# Reshaping a nanobody against a DUF4397 protein

The target was the DUF4397 domain-containing protein from Mitsuaria sp. TWR114.

Target sequence: MSFAKPTLVAGNDYTLMVWGPAASPQLAVLTDDNRLPTSPTTTAKIRLVNGVASAATGLTLNVDYSALASNVVAGTASTAQTTPASTAALLTVTSPSSTTPVYSLSDLGITAGYVYTVFVMGDSTAMVGSLRRERTNN

Starting nanobody, numbered sequentially along the chain: DVQLVESGGGVVQPGGSLRLSCVASGYSISHLIMGWYRQAPGKEREKVAHIMSDGSTSYADSAKGRFTISRDESKNTVYLQMNSLRPEDTAAYYCRALVFRTALNYWGQGTLVTVSS

Co-folded model of the target and the binder:
């Protein structure tokens, strides 16, 4: 199988995500925002990418008890949101269709000046989360 | 709606211990994130500890090694065991919960802990 050739702009950073049903995979071309946070000595940036096949309800990214990005629909990424640096953050991804988090990290170090992307992939019956620390462009 | 009621605060000497309780009602703690915050006089409210529905825990640096968060699902209650207490632990302690399904969060009314000789 193959995908249509994406159009990329020089100087931009991208995440290419193959997602969707195994019989009909999709390509999402997501533009990254890897610029430093505005307060890079005390804060970081974080976003959520929803790659869950079969169109579940939107997902919410929480850090501690703050919903940083709500209703992130399948095939999309939230904007990067500022969060305080922490040596022991609670990160959760939640869904209105689940009584438990679809992904969680209960003792996460969030380093000031870094940009993070949380991915939730798979399908509605078997979701897998991961965290990527991005290389910043400064 | 979720109601959170703290208890177990009091006055204790340095080096002493206290156990705080937070009884949740209106929702099962198996579907909540629960934790403890504290606010000392003149200071911002700060995280102390939290516990997930799967039992995993996290602690602020000031609490590590001295405080233990735990839960008892049969009583719908979360505990904070505080050992080796110091005067700087003097604060109002608040229970907090996040409901996974709605992402709404709730505070208890607080319980006062005073550590003094």
């Amino acid at each position: 199988m193959s995908f249509a050739k994406p159009t990329l702009v020089a100087g931009n950073d991208y995440t290419l995500m193959v997602w969707g049903p195994a019989a009909s995979p999709q390509l999402a071309v997501l533009t990254d925002d890897n610029r430093l946070p505005t307060s890079p000595t005390t804060t970081a940036k974080i976003r959520l990418v929803n790659g869950v096949a079969s169109a579940a309800t939107g997902l919410t990214l929480n850090v501690d008890y703050s919903a940083l990005a709500s209703n992130v629909v399948a095939g999309t990424a939230s904007t990067a949101q500022t969060t305080p640096a922490s040596t022991a953050a609670l990160l959760t991804v939640t869904s209105p269709s689940s009584t438990t988090p679809v992904y969680s990290l209960s003792d996460l170090g969030i380093t000031a000046g870094y940009v993070y992307t949380v991915f939730v992939m798979g399908d509605s019956t078997a979701m897998v989360g991961s965290l990527r620390r991005e290389r910043t462009n400064n | 709606d979720v109601q959170l009621v703290e208890s177990g605060g009091g006055v204790v000497q340095p080096g002493g211990s206290l156990r705080l309780s937070c009884v949740a009602s209106g929702y099962s703690i198996s579907h909540l994130i629960m934790g403890w915050y504290r606010q000392a006089p003149g200071k911002e409210r700060e995280k102390v500890a939290h516990i997930m529905s799967d039992g995993s825990t996290s602690y602020a640096d000031s609490a590590k090694g001295r405080f233990t968060i735990s839960r008892d699902e049969s009583k719908n209650t979360v505990y904070l065991q505080m050992n080796s207490l110091r005067p700087e632990d003097t604060a109002a302690y608040y229970c907090r919960a996040l409901v996974f399904r709605t992402a709404l969060n709730y505070w208890g009314q607080g319980t006062l802990v005073t550590v003094s000789s």

All structures and effects on binding here are a model's estimates, and none was measured.

## The binder's CDR loops

The first candidate was Leu98→Thr, and its predicted affinity trailed far behind that of the parent sequence, at this point the starting nanobody. Leu98, in CDR3, had rested against the target's Tyr65. With threonine, the model could not place the binder reliably. A shorter, more polar side chain probably covered the aromatic ring poorly, and the change was dropped.

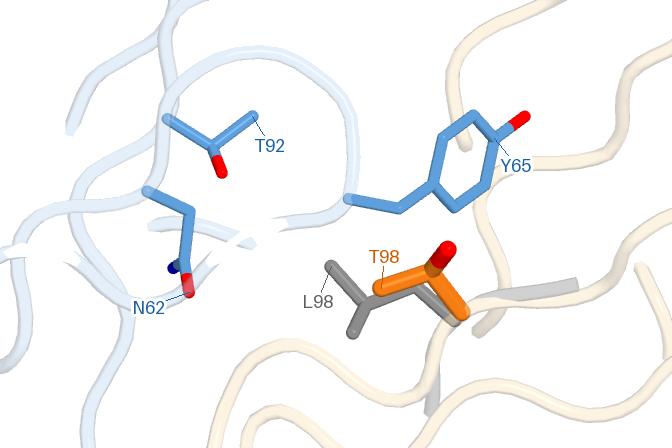
Leu98→Thr laid onto the parent's pose near target Asn62, Tyr65 and Thr92, with the old side chain gray, the new one orange and target residues blue. Here and below, any dashes link polar atoms that lie close in one sampled model; the text goes by what most predictions agree on, which may be fewer bonds.

Were Ile33→Phe adopted, the model predicted, the target would be held far more weakly. Ile33, in CDR1, had nestled against the target's Tyr65, Leu90 and Thr92. Phenylalanine left no trustworthy arrangement of the complex, perhaps because its rigid ring was too large for that space. Isoleucine stayed.

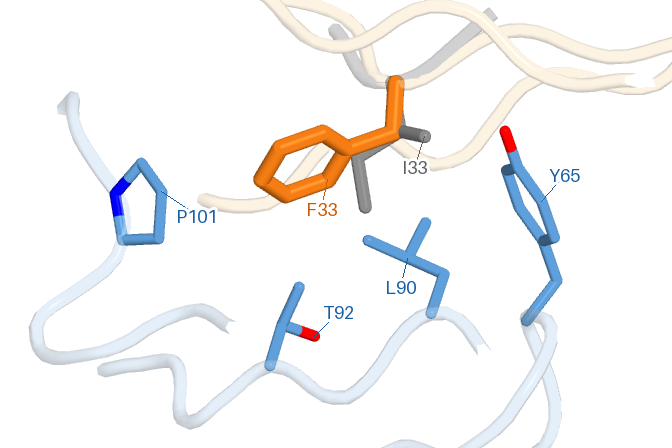
Ile33→Phe beside target Tyr65, Leu90, Thr92 and Pro101.

The predicted effect of Ser53→Asn/Arg96→Gly was much weaker binding. Ser53, in CDR2, had only grazed the target's Thr100 and Pro101, while Arg96, in CDR3, had lain against its Tyr65. The docking became uncertain. Losing arginine's long side chain was a plausible cause, but the changes were not separated, and both were discarded.

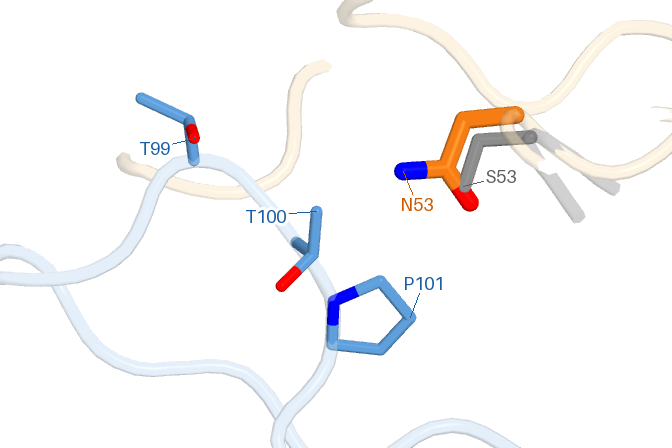
Ser53→Asn near target Thr99, Thr100 and Pro101.

After His50→Tyr, the modelled interface was far less stable. His50, in CDR2, had leaned on the target's Leu90, and the candidate had no dependable binding position. Tyrosine's longer reach may have crowded that contact, so histidine remained.

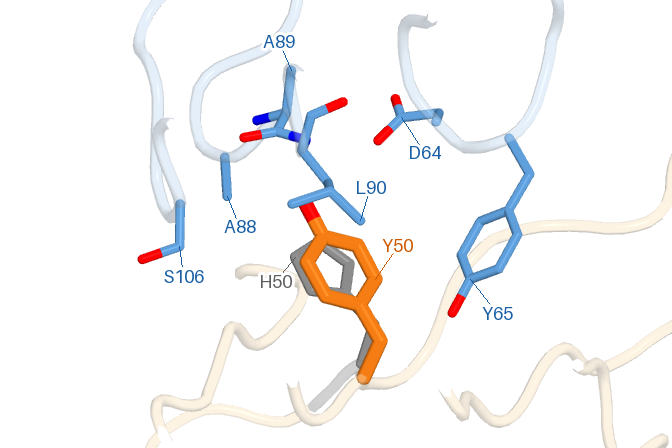
His50→Tyr amid target Asp64, Tyr65, Ala88, Leu90 and Ser106.

Then came Ser58→Lys, which was predicted to bind about as well as the parent sequence. Ser58, in CDR2, had hydrogen-bonded to the target's Asp107 and to the backbone at Ala88 and Ser106. Lysine gave up those bonds and lay against Ser106 and Asp107, forming no salt bridge despite the nearby acid.

Elsewhere, the binder's Lys47, Leu98 and Ala103 gained contact with the target's Asp64, Asn62 and Thr60, respectively. Its Met52 lost touch with the target's Thr92, and its Asp61 lost a hydrogen bond to the target's Thr87. These shifts may have cancelled out, and serine was kept.

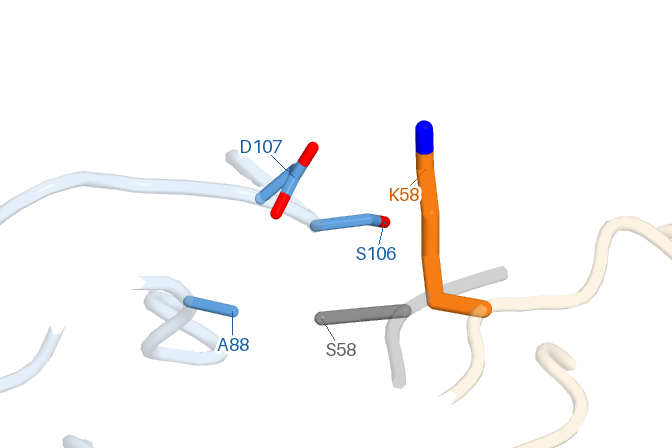
Ser58→Lys beside target Ala88, Ser106 and Asp107.

Carrying Leu98→Ile/Phe100→Leu, the binder was severely impaired in predicted binding. In CDR3, Leu98 had covered the target's Tyr65, and Phe100 had spread across its Thr94, Thr99, Thr100 and Pro101. No convincing complex emerged. Both replacements were hydrophobic, which suggested that shape mattered too, though neither could be blamed individually. The pair was set aside.

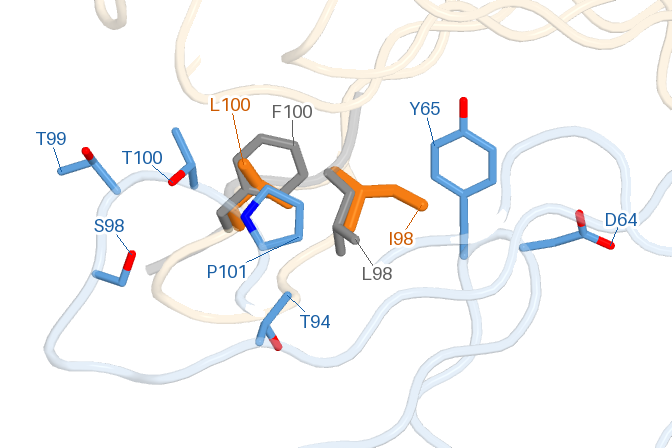
Leu98→Ile/Phe100→Leu laid onto the parent's pose near target Tyr65, Thr94, Thr99, Thr100 and Pro101.

## CDR1 and the target's Pro96–Pro101 loop

The computed affinity conferred by Met34→Val far exceeded that of the parent sequence. Both residues at this CDR1 position merely brushed the target's Tyr65, so direct contact did not explain the gain. Elsewhere, the binder's Leu98 reached the target's Asn62, and its Asn105 hydrogen-bonded to the Tyr65 backbone. The binder's Ser58 and Asp61 lost their bonds to the target's Ala88 and Thr87, respectively.

Valine suits β-strands and may have settled the fold beneath the binding surface. This candidate became the parent sequence.

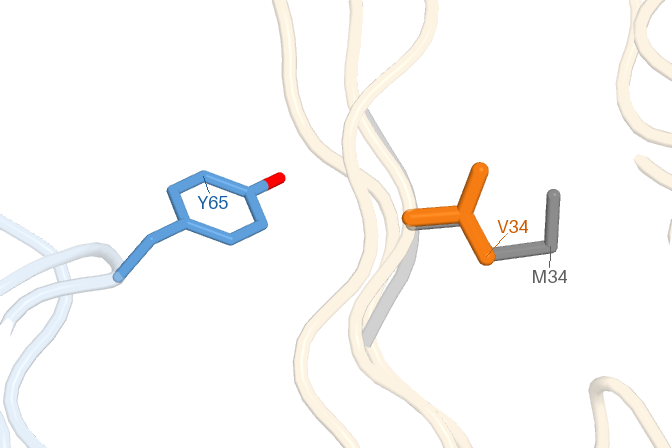
Met34→Val near target Tyr65.

With Ile29→Val/Arg101→Thr, the target was expected to be held more tightly. Position 29, in CDR1, made no lasting target contact either way. In CDR3, Arg101 had touched the target's Pro96 and hydrogen-bonded to its backbone. Threonine lost that bond but sat against both Pro96 and Thr99. The binder's His50 also gained a hydrogen bond to the target's Ser106, while its Met52 left the target's Thr92.

A compact side chain may have suited this uncharged target loop, but the credit belonged to the pair, and both changes were carried forward.

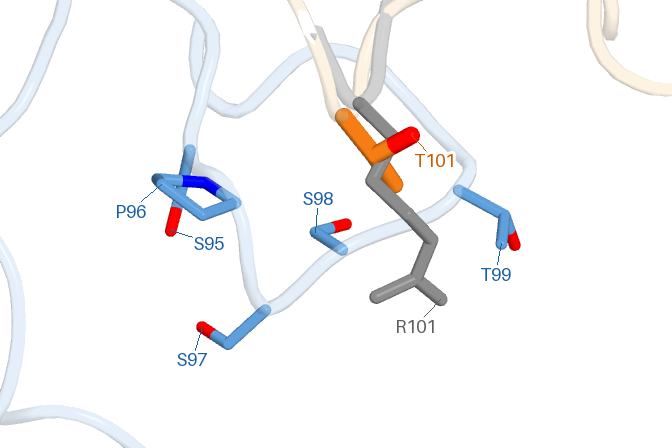
Arg101→Thr along the target loop from Ser95 to Thr99.

Ser53→Gly/Phe100→Tyr was predicted to make binding neither stronger nor weaker. Glycine removed the binder's faint contact with the target's Thr100 and Pro101, and tyrosine covered the same Thr94, Thr99, Thr100 and Pro101 patch as phenylalanine had. The bond from the binder's His50 to the target's Ser106 disappeared. The parent sequence stood.

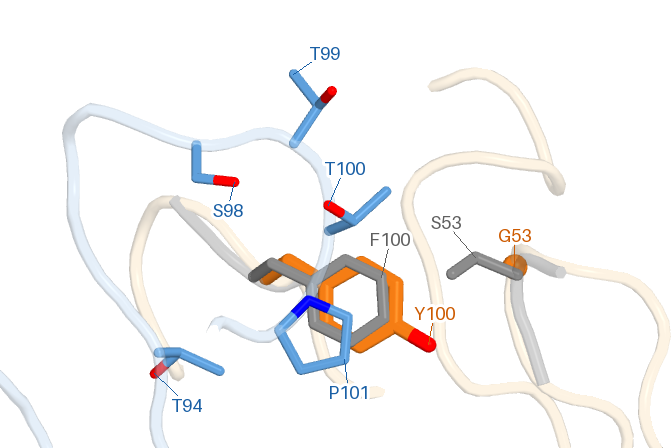
Ser53→Gly/Phe100→Tyr near target Thr94, Thr99, Thr100 and Pro101.

After Phe100→Tyr alone, the modelled interface was less stable. The ring kept the same target partners, so the contacts offered no clear explanation. The added hydroxyl found no hydrogen bond with the target and may have been costly to shield from water. By comparison, Gly53 seemed to have offset this penalty in the previous candidate. Phenylalanine stayed.

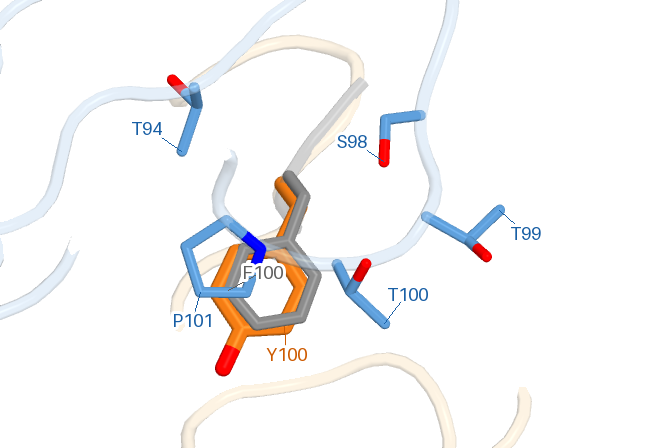
Phe100→Tyr against target Thr94, Thr99, Thr100 and Pro101.

## The target's Thr60–Tyr65 stretch and Asp107

As for Arg96→Met, it was predicted to bind far worse. In the parent sequence, the binder's Arg96 now hydrogen-bonded to the backbone of the target's Asp64 as well as lying against Tyr65. With methionine, the model found no secure placement. Like the earlier glycine, it lacked arginine's charged, hydrogen-bonding tip, suggesting that a long hydrophobic chain was not enough. It was rejected.

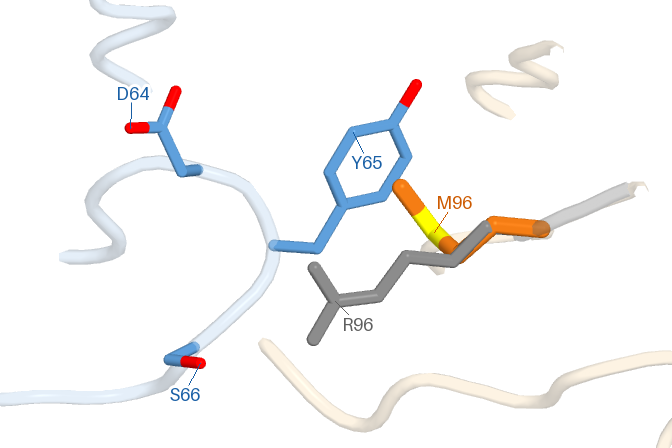
Arg96→Met laid onto the parent's pose near target Asp64, Tyr65 and Ser66.

Carrying Ala103→Pro, the binder fell far below the parent sequence in computed binding. The small methyl group of Ala103, in CDR3, had met the target's Thr60, but with proline the binding geometry was unresolved. Proline restricts the backbone and removes an amide hydrogen, so it may have distorted the loop. Alanine was retained.

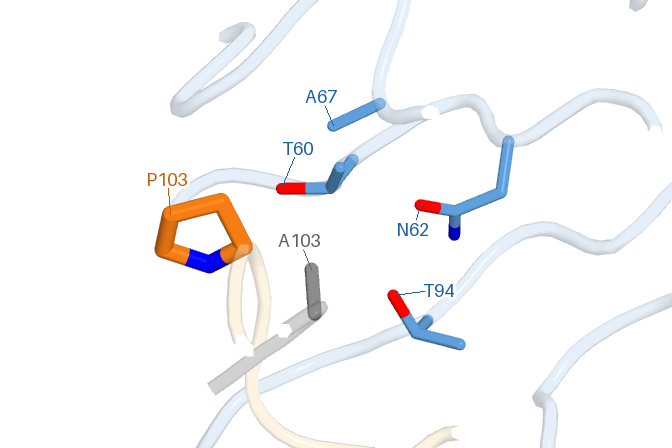
Ala103→Pro near target Thr60, Asn62, Ala67 and Thr94.

The predicted affinity with Ser58→Asp lagged far behind that of the parent sequence. The binder's Ser58 had hydrogen-bonded to the target's Asp107, and aspartate instead put a negative charge beside that acid. The binder's His50 also lost its bond to the target's Ser106. Repulsion was the likely cause, consistent with the much larger but positive lysine having been tolerated. Serine stayed again.

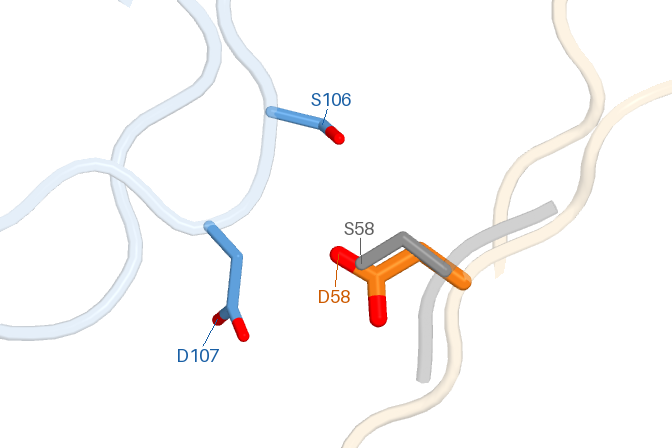
Ser58→Asp next to target Ser106 and Asp107.

## Around the target's Leu90 and along CDR3

Should Ile33→Val be adopted, the model predicted, the target would be held more tightly. The binder's isoleucine had by then been touching the target's Tyr65 and Leu90, and valine kept both, so no new contact accounted for the gain. Together with the phenylalanine result, this suggested a tight space where a smaller branched side chain fitted more comfortably. Val33 joined the parent sequence.

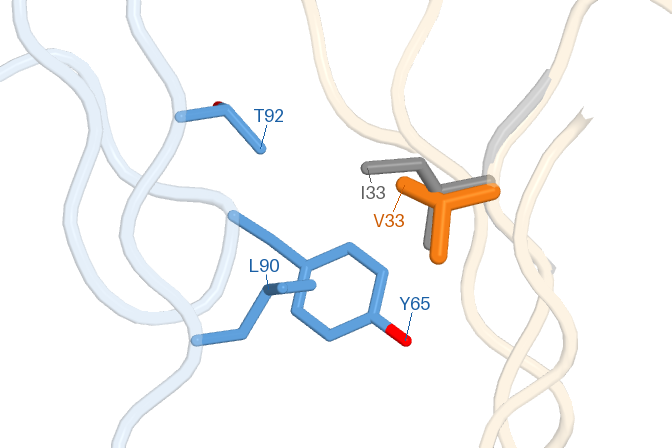
Ile33→Val beside target Tyr65, Leu90 and Thr92.

The computed effect of Phe100→Tyr/Leu104→Glu was much weaker binding. Tyrosine again kept the contacts with the target's Thr94, Thr99, Thr100 and Pro101, and neither residue at CDR3 position 104 engaged the target consistently. The contacts therefore left the drop unexplained. Tyrosine alone had cost less in the preceding parent, hinting that glutamate added a penalty, perhaps by unsettling the loop. Neither was kept.

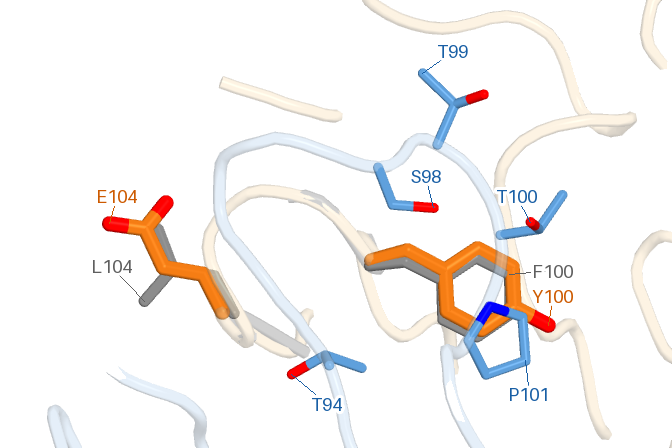
Phe100→Tyr/Leu104→Glu near target Thr94, Thr99, Thr100 and Pro101.

After Arg96→Phe/Asn105→Met, the predicted interface was much less stable. Both original CDR3 residues had touched the target's Tyr65, with Arg96 hydrogen-bonding to the target backbone at Asp64 and Asn105 at Tyr65. The model could no longer dock the binder with confidence. Hydrophobic side chains could not supply those bonds, a plausible reason for the loss, although the share due to Met105 was unknown. The pair was dropped.

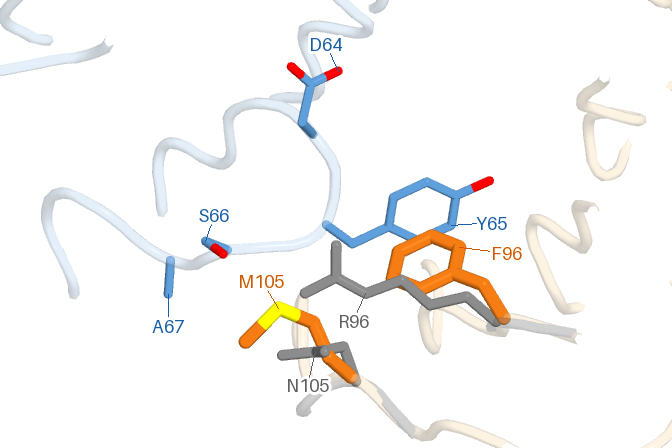
Arg96→Phe/Asn105→Met laid onto the parent's pose near target Asp64, Tyr65, Ser66 and Ala67.

## The interface as a whole

The best design carried Ile29→Val/Ile33→Val/Met34→Val/Arg101→Thr. It had a confidently modelled interface and was predicted to bind far better than the starting nanobody.

Final sequence: DVQLVESGGGVVQPGGSLRLSCVASGYSVSHLVVGWYRQAPGKEREKVAHIMSDGSTSYADSAKGRFTISRDESKNTVYLQMNSLRPEDTAAYYCRALVFTTALNYWGQGTLVTVSS

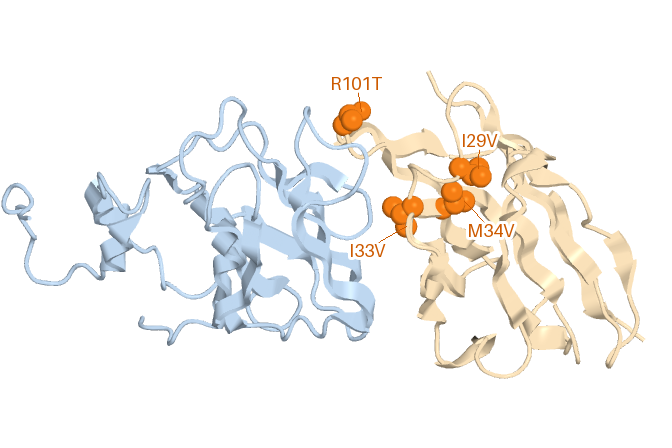
The final complex, with the target pale blue, the binder pale orange and side chains that differ from the start as orange spheres.

The predictions favored a close fit around the target's Tyr65, supplied by the binder's Val33, Tyr37, Arg96, Leu98 and Asn105, with a backbone hydrogen bond from Gly35. Hydrogen-bonding side chains at binder positions 96 and 105 suited the neighboring target backbone, and the binder's Lys47 formed a salt bridge with the target's Asp64. Valine was preferred at binder position 34, despite hardly touching the target.

The target's Leu90 was covered by the binder's Val33, His50 and Met52, and its Asp107 accepted a hydrogen bond from the binder's Ser58. The target's Pro96–Pro101 loop favored an unsubstituted aromatic ring at binder position 100, flanked by His31 and a compact Thr101, the latter tested only together with Val29.

In the binder, the predictions argued against larger rings at 33 or 50, an acid at 58, threonine at 98, proline at 103 and the loss of Arg96. What they favored was keeping the main contacts while using smaller, branched side chains beside and beneath them.